The binder covers a two-part surface on a carbohydrate-binding protein from a Bacillota bacterium: a leucine-rich helix near the N terminus, and a set of largely polar strands carrying several acidic side chains.

Target sequence: MNNFLKNLLGLNTNDQEFGTFDEATSWEPTSPRPEDTLNIQYQGILKASGAGEIFVHYGFDSWNRAVNTQKMDRLPDGSFSTAIKVERAHEMNLCFKDSADHWDNNNGHNWNLSLQ

Starting sequence of the 93-residue minibinder: SNEEIFESLLEQLKLPRRVKKKARKLRRQALAAGYPNSVVIAIVRAGKRNVDQGKLSKKKLKAYRKYLEDNGLEDDVVDAIIDFVDALIDDAN

The predicted pose of the binder on its target:
């Protein structure tokens, strides 16, 4: 979770960050289930390189269905946030791009979230 | 749609009708103040989590209101957040 949301909510300061594998990219709930609303946060290499617009590119079951690209909301601290509905699947796949088609795919691994 | 994603969150959190009503008012006020839907969703989720974990309680509401005001939130948004959290605390007791 980025510092803007932590400060806004005022309730996770000081001693715990939300469990993320990578602070540059995070999501909530951390163990999503089909049909959940999922928050996604991004402040990775594209943001560090000065991108003003970031899109999450996501799909399900090794990119086999419900592939979509969605513009993220830019927050006052310069991080990016969005919310999506998790489809009925076993796995959700994520990566990110900027408006110039530079990609952050986690060094080729993507982010792959096991569902339920 | 953004509204459908938000309503899905309210079902995901199993909020009772009274609390859902406060969450919807919070969404209306926050959107009117220029906050994106994803931020509203994060606020609602964090409020529910922190009440459930005992990190927010009736006696902490005054300090929490001041904290929100110190972060520069519009009065209507602060009022809506406090009303929502108050309803959450009532439901938890």
């Amino acid at each position: 979770m980025n510092n803007f949301l932590k400060n806004l909510l005022g309730l996770n300061t000081n001693d715990q960050e939300f469990g993320t594998f990578d602070e540059a990219t995070s999501w909530e709930p951390t163990s999503p289930r089909p049909e959940d609303t999922l928050n996604i946060q991004y402040q990775g290499i594209l943001k560090a390189s000065g991108a003003g617009e970031i899109f999450v590119h996501y799909g399900f079951d090794s990119w086999n269905r419900a592939v979509n690209t969605q513009k993220m909301d830019r927050l006052p601290d310069g991080s990016f946030s969005t919310a999506i509905k998790v489809e009925r699947a076993h796995e959700m796949n994520l990566c990110f791009k900027d408006s110039a088609d530079h990609w952050d795919n986690n060094n080729g691994h993507n982010w792959n979230l096991s569902l339920q | 749609s953004n509204e459908e994603i938000f309503e899905s969150l309210l079902e995901q959190l199993k909020l009772p009708r009274r609390v859902k009503k406060k969450a919807r008012k919070l969404r209306r006020q926050a959107l009117a103040a220029g906050y994106p839907n994803s931020v509203v969703i994060a606020i609602v989720r964090a409020g529910k989590r922190n009440v459930d974990q005992g990190k927010l309680s009736k006696k902490k509401l005054k300090a929490y209101r001041k904290y929100l005001e110190d972060n520069g939130l519009e009065d209507d948004v602060v009022d809506a957040i406090i009303d929502f959290v108050d309803a959450l605390i009532d439901d938890a007791n």

All binding outcomes here are computed from predicted structures, and nothing is measured. Initially, binder helix 1 lies against target Glu35, Asp36 and Thr37, helix 3 spans the strands and the target helix, and helix 4 meets target Asn7, Gly10 and Leu11. Each step makes replacements in the incumbent, the best design so far.

In silico, Leu9Ile/Ser38Pro should greatly lower affinity for the target. In the starting design, binder Leu9 rests on target Thr37, while Ser38 hydrogen-bonds to target Asp73 and Ser81 and, through its backbone, to Asn39. The variant has no reliably modelled pose. Proline lacks both a hydroxyl and a backbone NH, which plausibly breaks this network, although the β-branched isoleucine may also contribute.

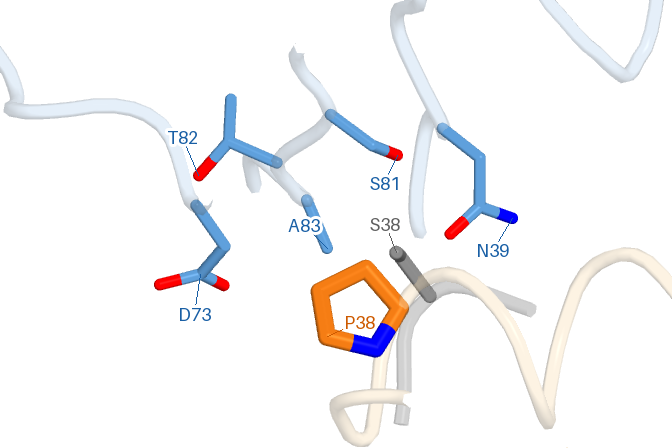
Ser38Pro, with the old side chain in gray, the new one in orange, and target residues including Asn39, Asp73 and Ser81 in blue. The close-ups each come from a single predicted structure, whose polar contacts are dashed; the discussion ignores those that don't recur across predictions.

The Pro36Glu/Tyr64Phe mutant is predicted to bind far less avidly than the incumbent. Binder Pro36 originally lies against target Asp73, and Tyr64 against target Leu11, but the mutant cannot be placed with confidence. Repulsion between the new glutamate and target Asp73 is one possible cause, inseparable here from the loss of proline's rigidity or the tyrosine hydroxyl.

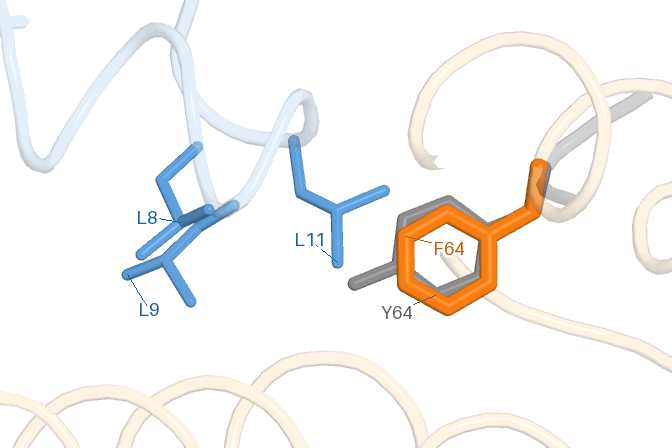
Tyr64Phe, laid onto the earlier design's pose, beside target Leu8, Leu9 and Leu11.

For this binder, Gln12Lys/Leu56Phe is expected to hinder binding. Lys12 forms a salt bridge with target Asp36 but gives up glutamine's hydrogen bond to the backbone of target Thr37, and binder Leu9 loses its backbone bond to the same threonine. Phe56 meets target Leu11 as leucine does. The charge pair may be a poor exchange for those hydrogen bonds.

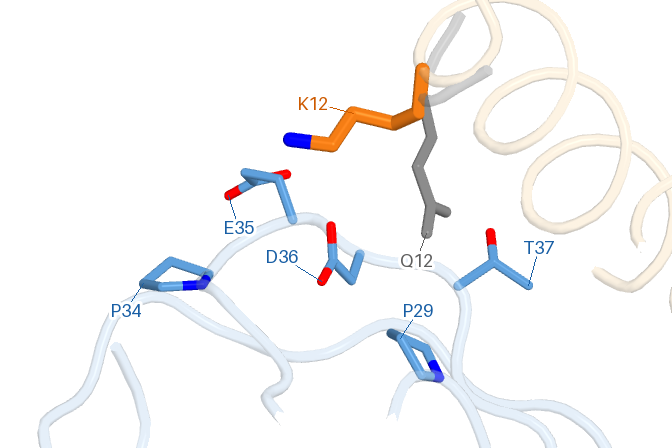
Gln12Lys beside target Glu35, Asp36 and Thr37.

For Ile5Leu/Ala42Gln, predicted binding to the target is higher. Binder Leu5 keeps the backbone hydrogen bond to target Thr37, while its packing shifts from target Thr37 and Ala83 to Ala83, Ile84 and Lys85. Gln42 settles against target Leu5 and Asn39, which alanine hardly reaches. Better filling at either site may outweigh the contacts that binder Leu9 loses with target Thr37, and Ser38's lost packing with target Ser81. This variant becomes the incumbent.

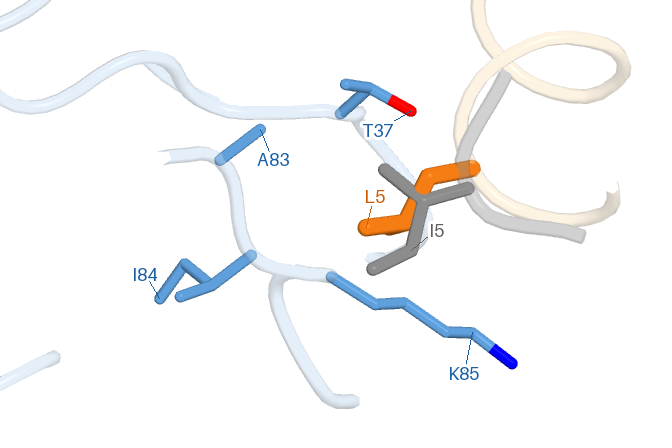
Ile5Leu among target Thr37, Ala83, Ile84 and Lys85.

In silico, Gln12Glu/Tyr67Phe should lower affinity. Glu12 retains the bond to the backbone of target Thr37 but brings a negative charge near target Asp36. Phe67 still touches target Asn7, yet loses tyrosine's hydrogen bond to that residue's backbone and its contact with target Gly10. Elsewhere, binder Ser8 releases target Glu35, and Gln42 gains a bond to target Gln41. Either the repulsion or the missing hydroxyl could explain the decline.

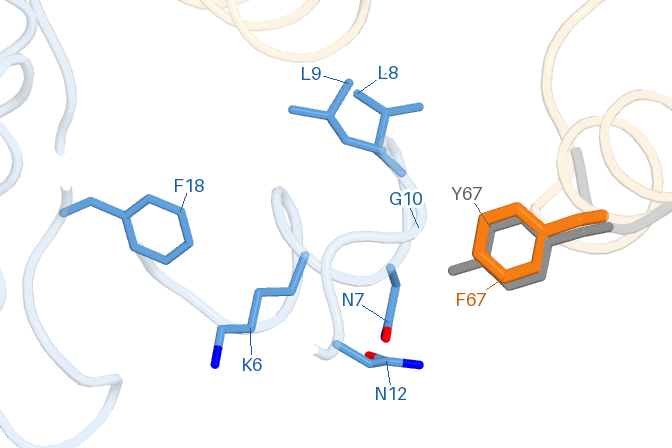
Tyr67Phe near target Asn7, Leu8 and Gly10.

The Ser8Leu/Gln12His mutant is expected to bind much less avidly than the incumbent. Binder Leu8 lies against target Glu35, Thr37 and Lys85, and His12 hydrogen-bonds to target Asp36, but the former bonds to the target backbone at Glu35 and Thr37 disappear. Binder Leu5 and Ile41 also lose contacts with target Thr37, and Arg45 shifts from target Asn39 toward Pro29, Asp36 and Thr37. The new contacts apparently cannot compensate for the disturbed polar network.

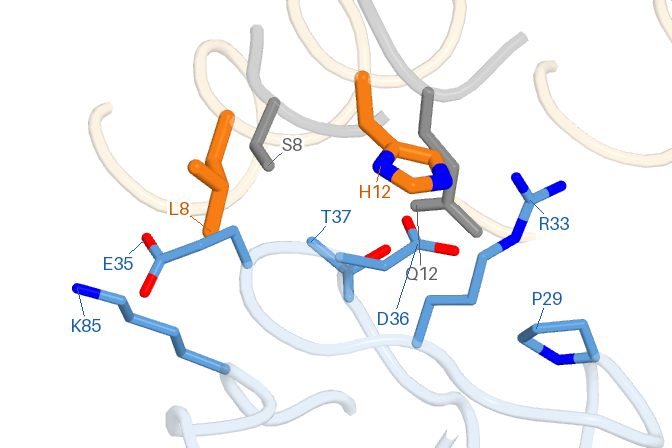
Ser8Leu and Gln12His with target Glu35, Asp36, Thr37 and Lys85.

For this binder, Leu5Phe/Leu56Met is predicted to hinder binding severely, and no dependable pose emerges. In the incumbent, binder Leu5 fits against target Ala83, Ile84 and Lys85, whereas Leu56 has no consistent partner. A ring too bulky for position 5 is therefore the likelier cause, though it is not tested alone.

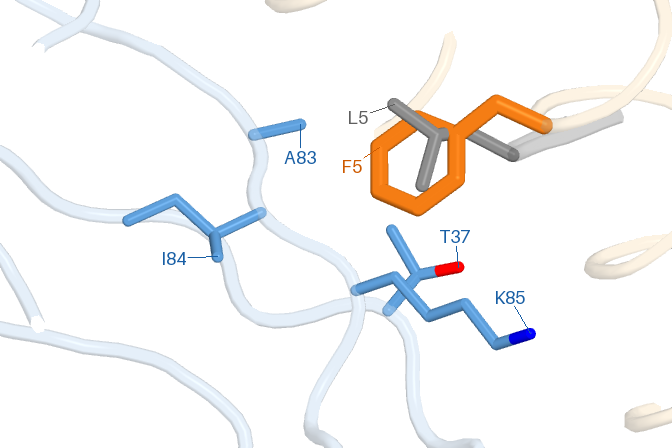
Leu5Phe beside target Thr37, Ala83, Ile84 and Lys85.

For Leu5Glu/Arg45Lys, modelled binding is far lower, again without a trustworthy pose. The incumbent's Arg45 lies along target Glu28 and hydrogen-bonds to target Asn39 and the Thr37 backbone. Lysine keeps the charge but probably cannot bridge these partners as a guanidinium group does, while glutamate puts a charge where binder Leu5 provides nonpolar packing.

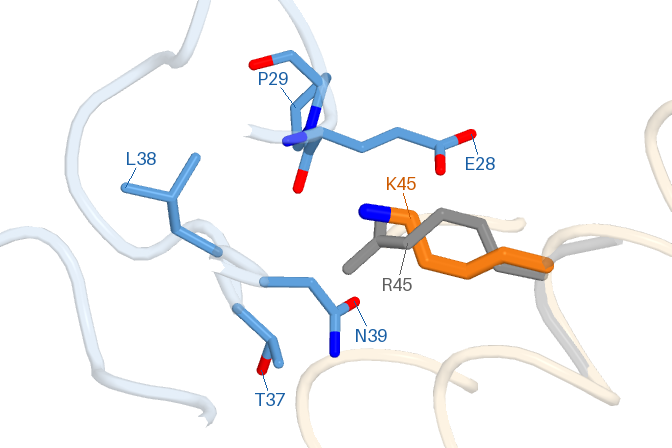
Arg45Lys, laid onto the earlier design's pose, with target Glu28, Thr37 and Asn39.

In silico, Tyr64His/Tyr67Lys should leave affinity about the same. Position 64 only grazes the target with either side chain. Lys67 stays against target Gly10 and drops the bond to the backbone of target Asn7, which binder Asn71 now supplies. Contacts with target Leu8 and Leu9 pass from binder Ile43 and Ala46 to Tyr35 and Leu68. These exchanges seem to cancel, and the incumbent stands.

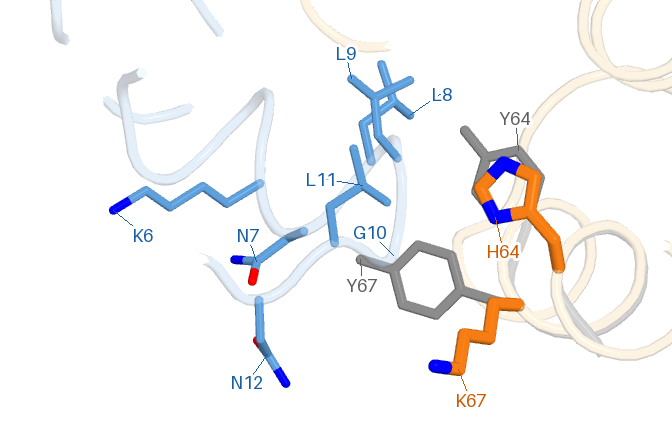
Tyr64His and Tyr67Lys along target Asn7, Leu9, Gly10 and Leu11.

The Gln42Arg/Asn50Asp mutant is predicted to bind much as the incumbent does. Arg42 keeps contact with target Asn39 and hydrogen-bonds to target Gln41, but leaves target Leu5. Asp50 sits more closely on target Leu11 than asparagine does, and binder Leu9 regains contact with target Thr37. The added contacts bring no evident benefit, and neither replacement is kept.

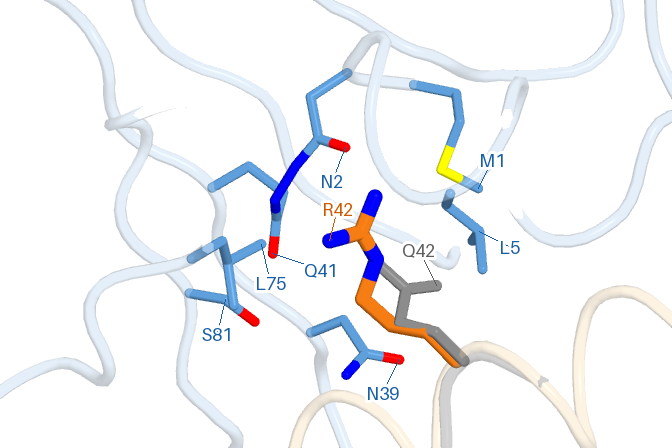
Gln42Arg near target Leu5, Asn39 and Gln41.

For this binder, Tyr64Trp/Tyr67Lys is expected to help binding. Where Tyr64 makes only glancing contact, Trp64 covers target Leu11 and hydrogen-bonds to the backbone of target Leu9. Lys67 scarcely reaches the target, and binder Asn71 again takes over the bond to target Asn7. Binder Leu68 and Gln42 gain contacts as Ile43 and Ala46 lose them. The variant differs from Tyr64His/Tyr67Lys only at position 64, so tryptophan makes the difference, probably because the indole offers both reach and an NH donor. Both replacements enter the incumbent.

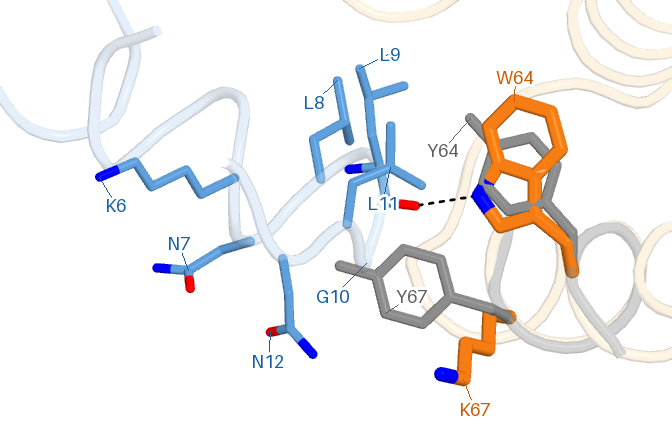
Tyr64Trp and Tyr67Lys along target Asn7, Leu9, Gly10 and Leu11.

For Ile43Trp/Leu73Phe, computed binding is lower. Binder position 43 switches from target Leu9 to Leu11, and position 73 from target Leu8 to Leu9. Although Trp64 gains packing with target Leu9, binder Leu56 loses target Leu11, and Gln42 loses target Asn2 and Leu5. The larger rings may displace their neighbors from the target's N-terminal segment.

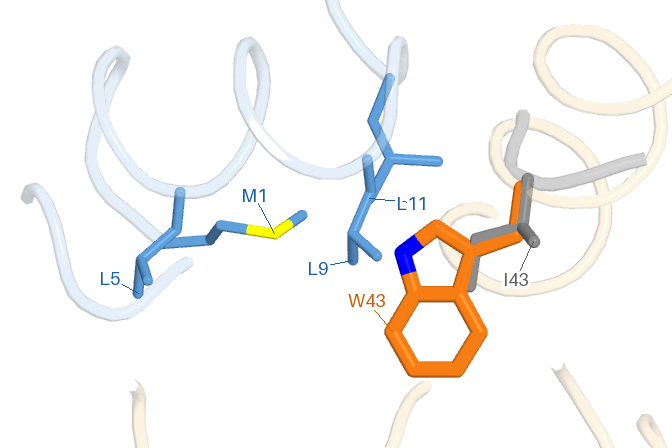
Ile43Trp among target Met1, Leu5, Leu9 and Leu11.

In silico, Leu9Phe/Gln12Glu should raise affinity. Phe9 rests on target Thr37, which the incumbent's leucine only brushes. Glu12 keeps the bond to that threonine's backbone and adds one to its side chain, despite the nearby charge of target Asp36. Binder Ser8 moves its hydrogen bond from target Glu35 to Lys85, and binder Leu5 loses its backbone bond to target Thr37. Closer side-chain engagement of the threonine may explain the gain, but Gln12Glu also appears in an earlier losing pair, so its own effect is unresolved. Both replacements are carried forward.

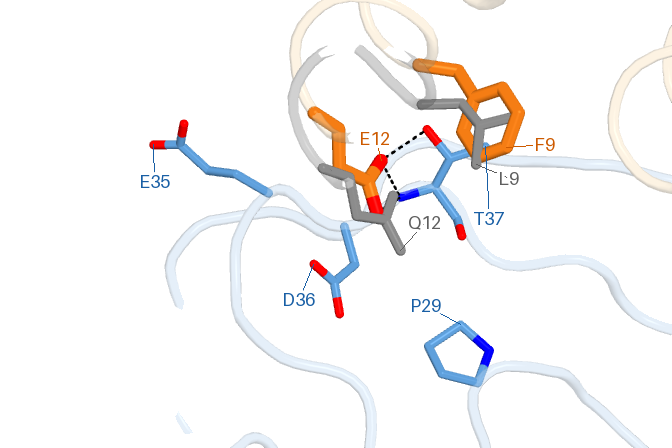
Leu9Phe and Gln12Glu beside target Glu35, Asp36 and Thr37.

The Arg49Gln/Lys67Thr mutant is expected to bind about as well as the incumbent, which is retained. Gln49 substitutes a hydrogen bond for arginine's salt bridge with target Glu28, and Thr67, like lysine, stays at the fringe near target Gly10. A neutral polar partner appears sufficient at position 49.

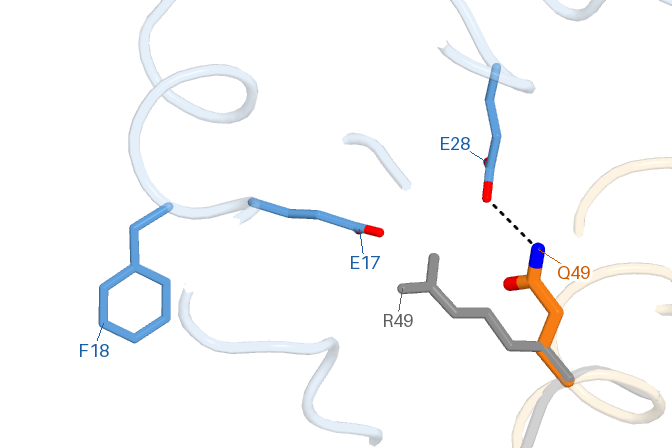
Arg49Gln with target Glu17, Phe18 and Glu28.

For this binder, Gln42Asp/Arg45Phe is predicted to hinder binding greatly. Asp42 preserves the contacts with target Leu5 and Asn39 and adds a hydrogen bond to the latter. Phe45 still lies on target Glu28 but cannot make arginine's bonds to target Thr37 and Asn39, and binder Leu5 slips off target Ile84. Those missing bonds are a likely cause, although extra negative charge facing an acidic surface may add to the cost.

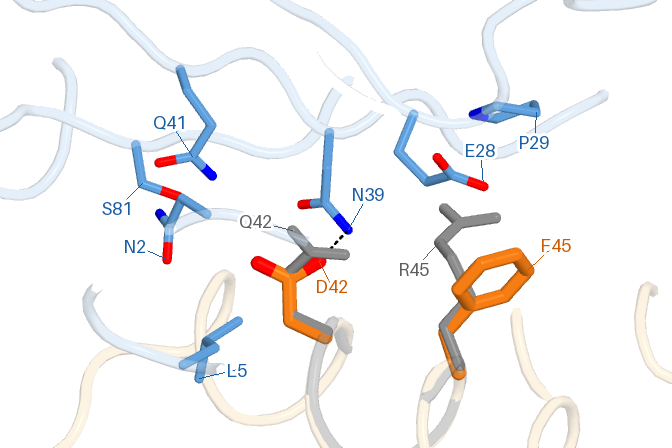
Gln42Asp and Arg45Phe near target Leu5, Glu28 and Asn39.

For Glu12Ile/Arg45Glu, predicted binding is far lower, and the complex cannot be modelled reliably. Both original side chains hydrogen-bond to the backbone of target Thr37. Isoleucine has no polar group to do so, and Glu45 would face the like charge of target Glu28, so either replacement could undo the interface.

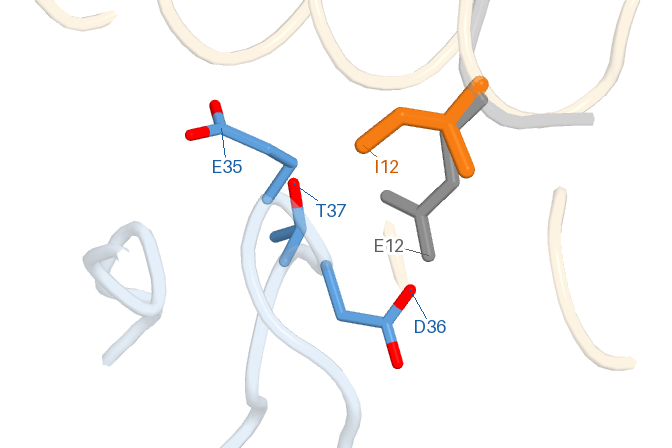
Glu12Ile beside target Glu35, Asp36 and Thr37.

The best design overall carries Ile5Leu/Leu9Phe/Gln12Glu/Ala42Gln/Tyr64Trp/Tyr67Lys. Its interface is modelled with confidence, and its predicted binding is far better than that of the starting design.

Final sequence: SNEELFESFLEELKLPRRVKKKARKLRRQALAAGYPNSVVIQIVRAGKRNVDQGKLSKKKLKAWRKKLEDNGLEDDVVDAIIDFVDALIDDAN

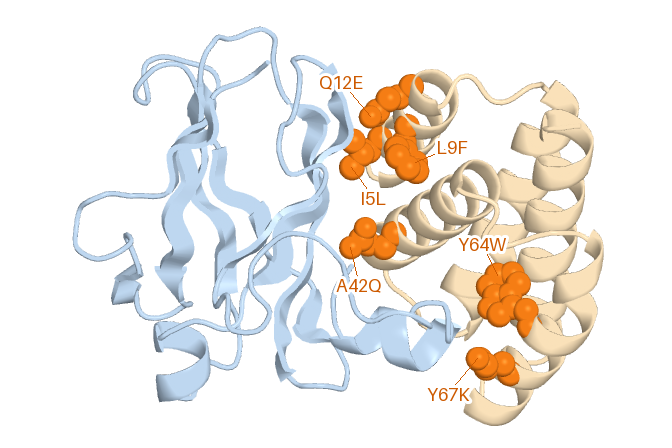
The whole final complex, with the target in pale blue, the binder in pale orange and the side chains that differ from the start as orange spheres.

Against the strands, the predictions favor a binder that surrounds target Thr37 and Asn39 with hydrogen bonds and close packing. Binder Ser38 and Arg45 appear central, since every pair that replaces either fares far worse. Position 12 is best served by glutamate or glutamine, which reach the target backbone, whereas variants that engage only target Asp36 from there do worse. Leucine at 5, phenylalanine at 9 and glutamine at 42 supply the favored packing, though each arrives with a second replacement.

Against the leucine-rich helix and its adjoining loop, the predictions favor tryptophan at binder position 64 and aliphatic side chains at 43 and 73, while positions 49, 50 and 67 seem to accept some other polar residues. With the caution that paired replacements share the blame, they argue against proline at 38, glutamate at 36, leucine at 8, an aromatic or acidic side chain at 5, larger rings at 43 and 73 together, and giving up the arginine at 45.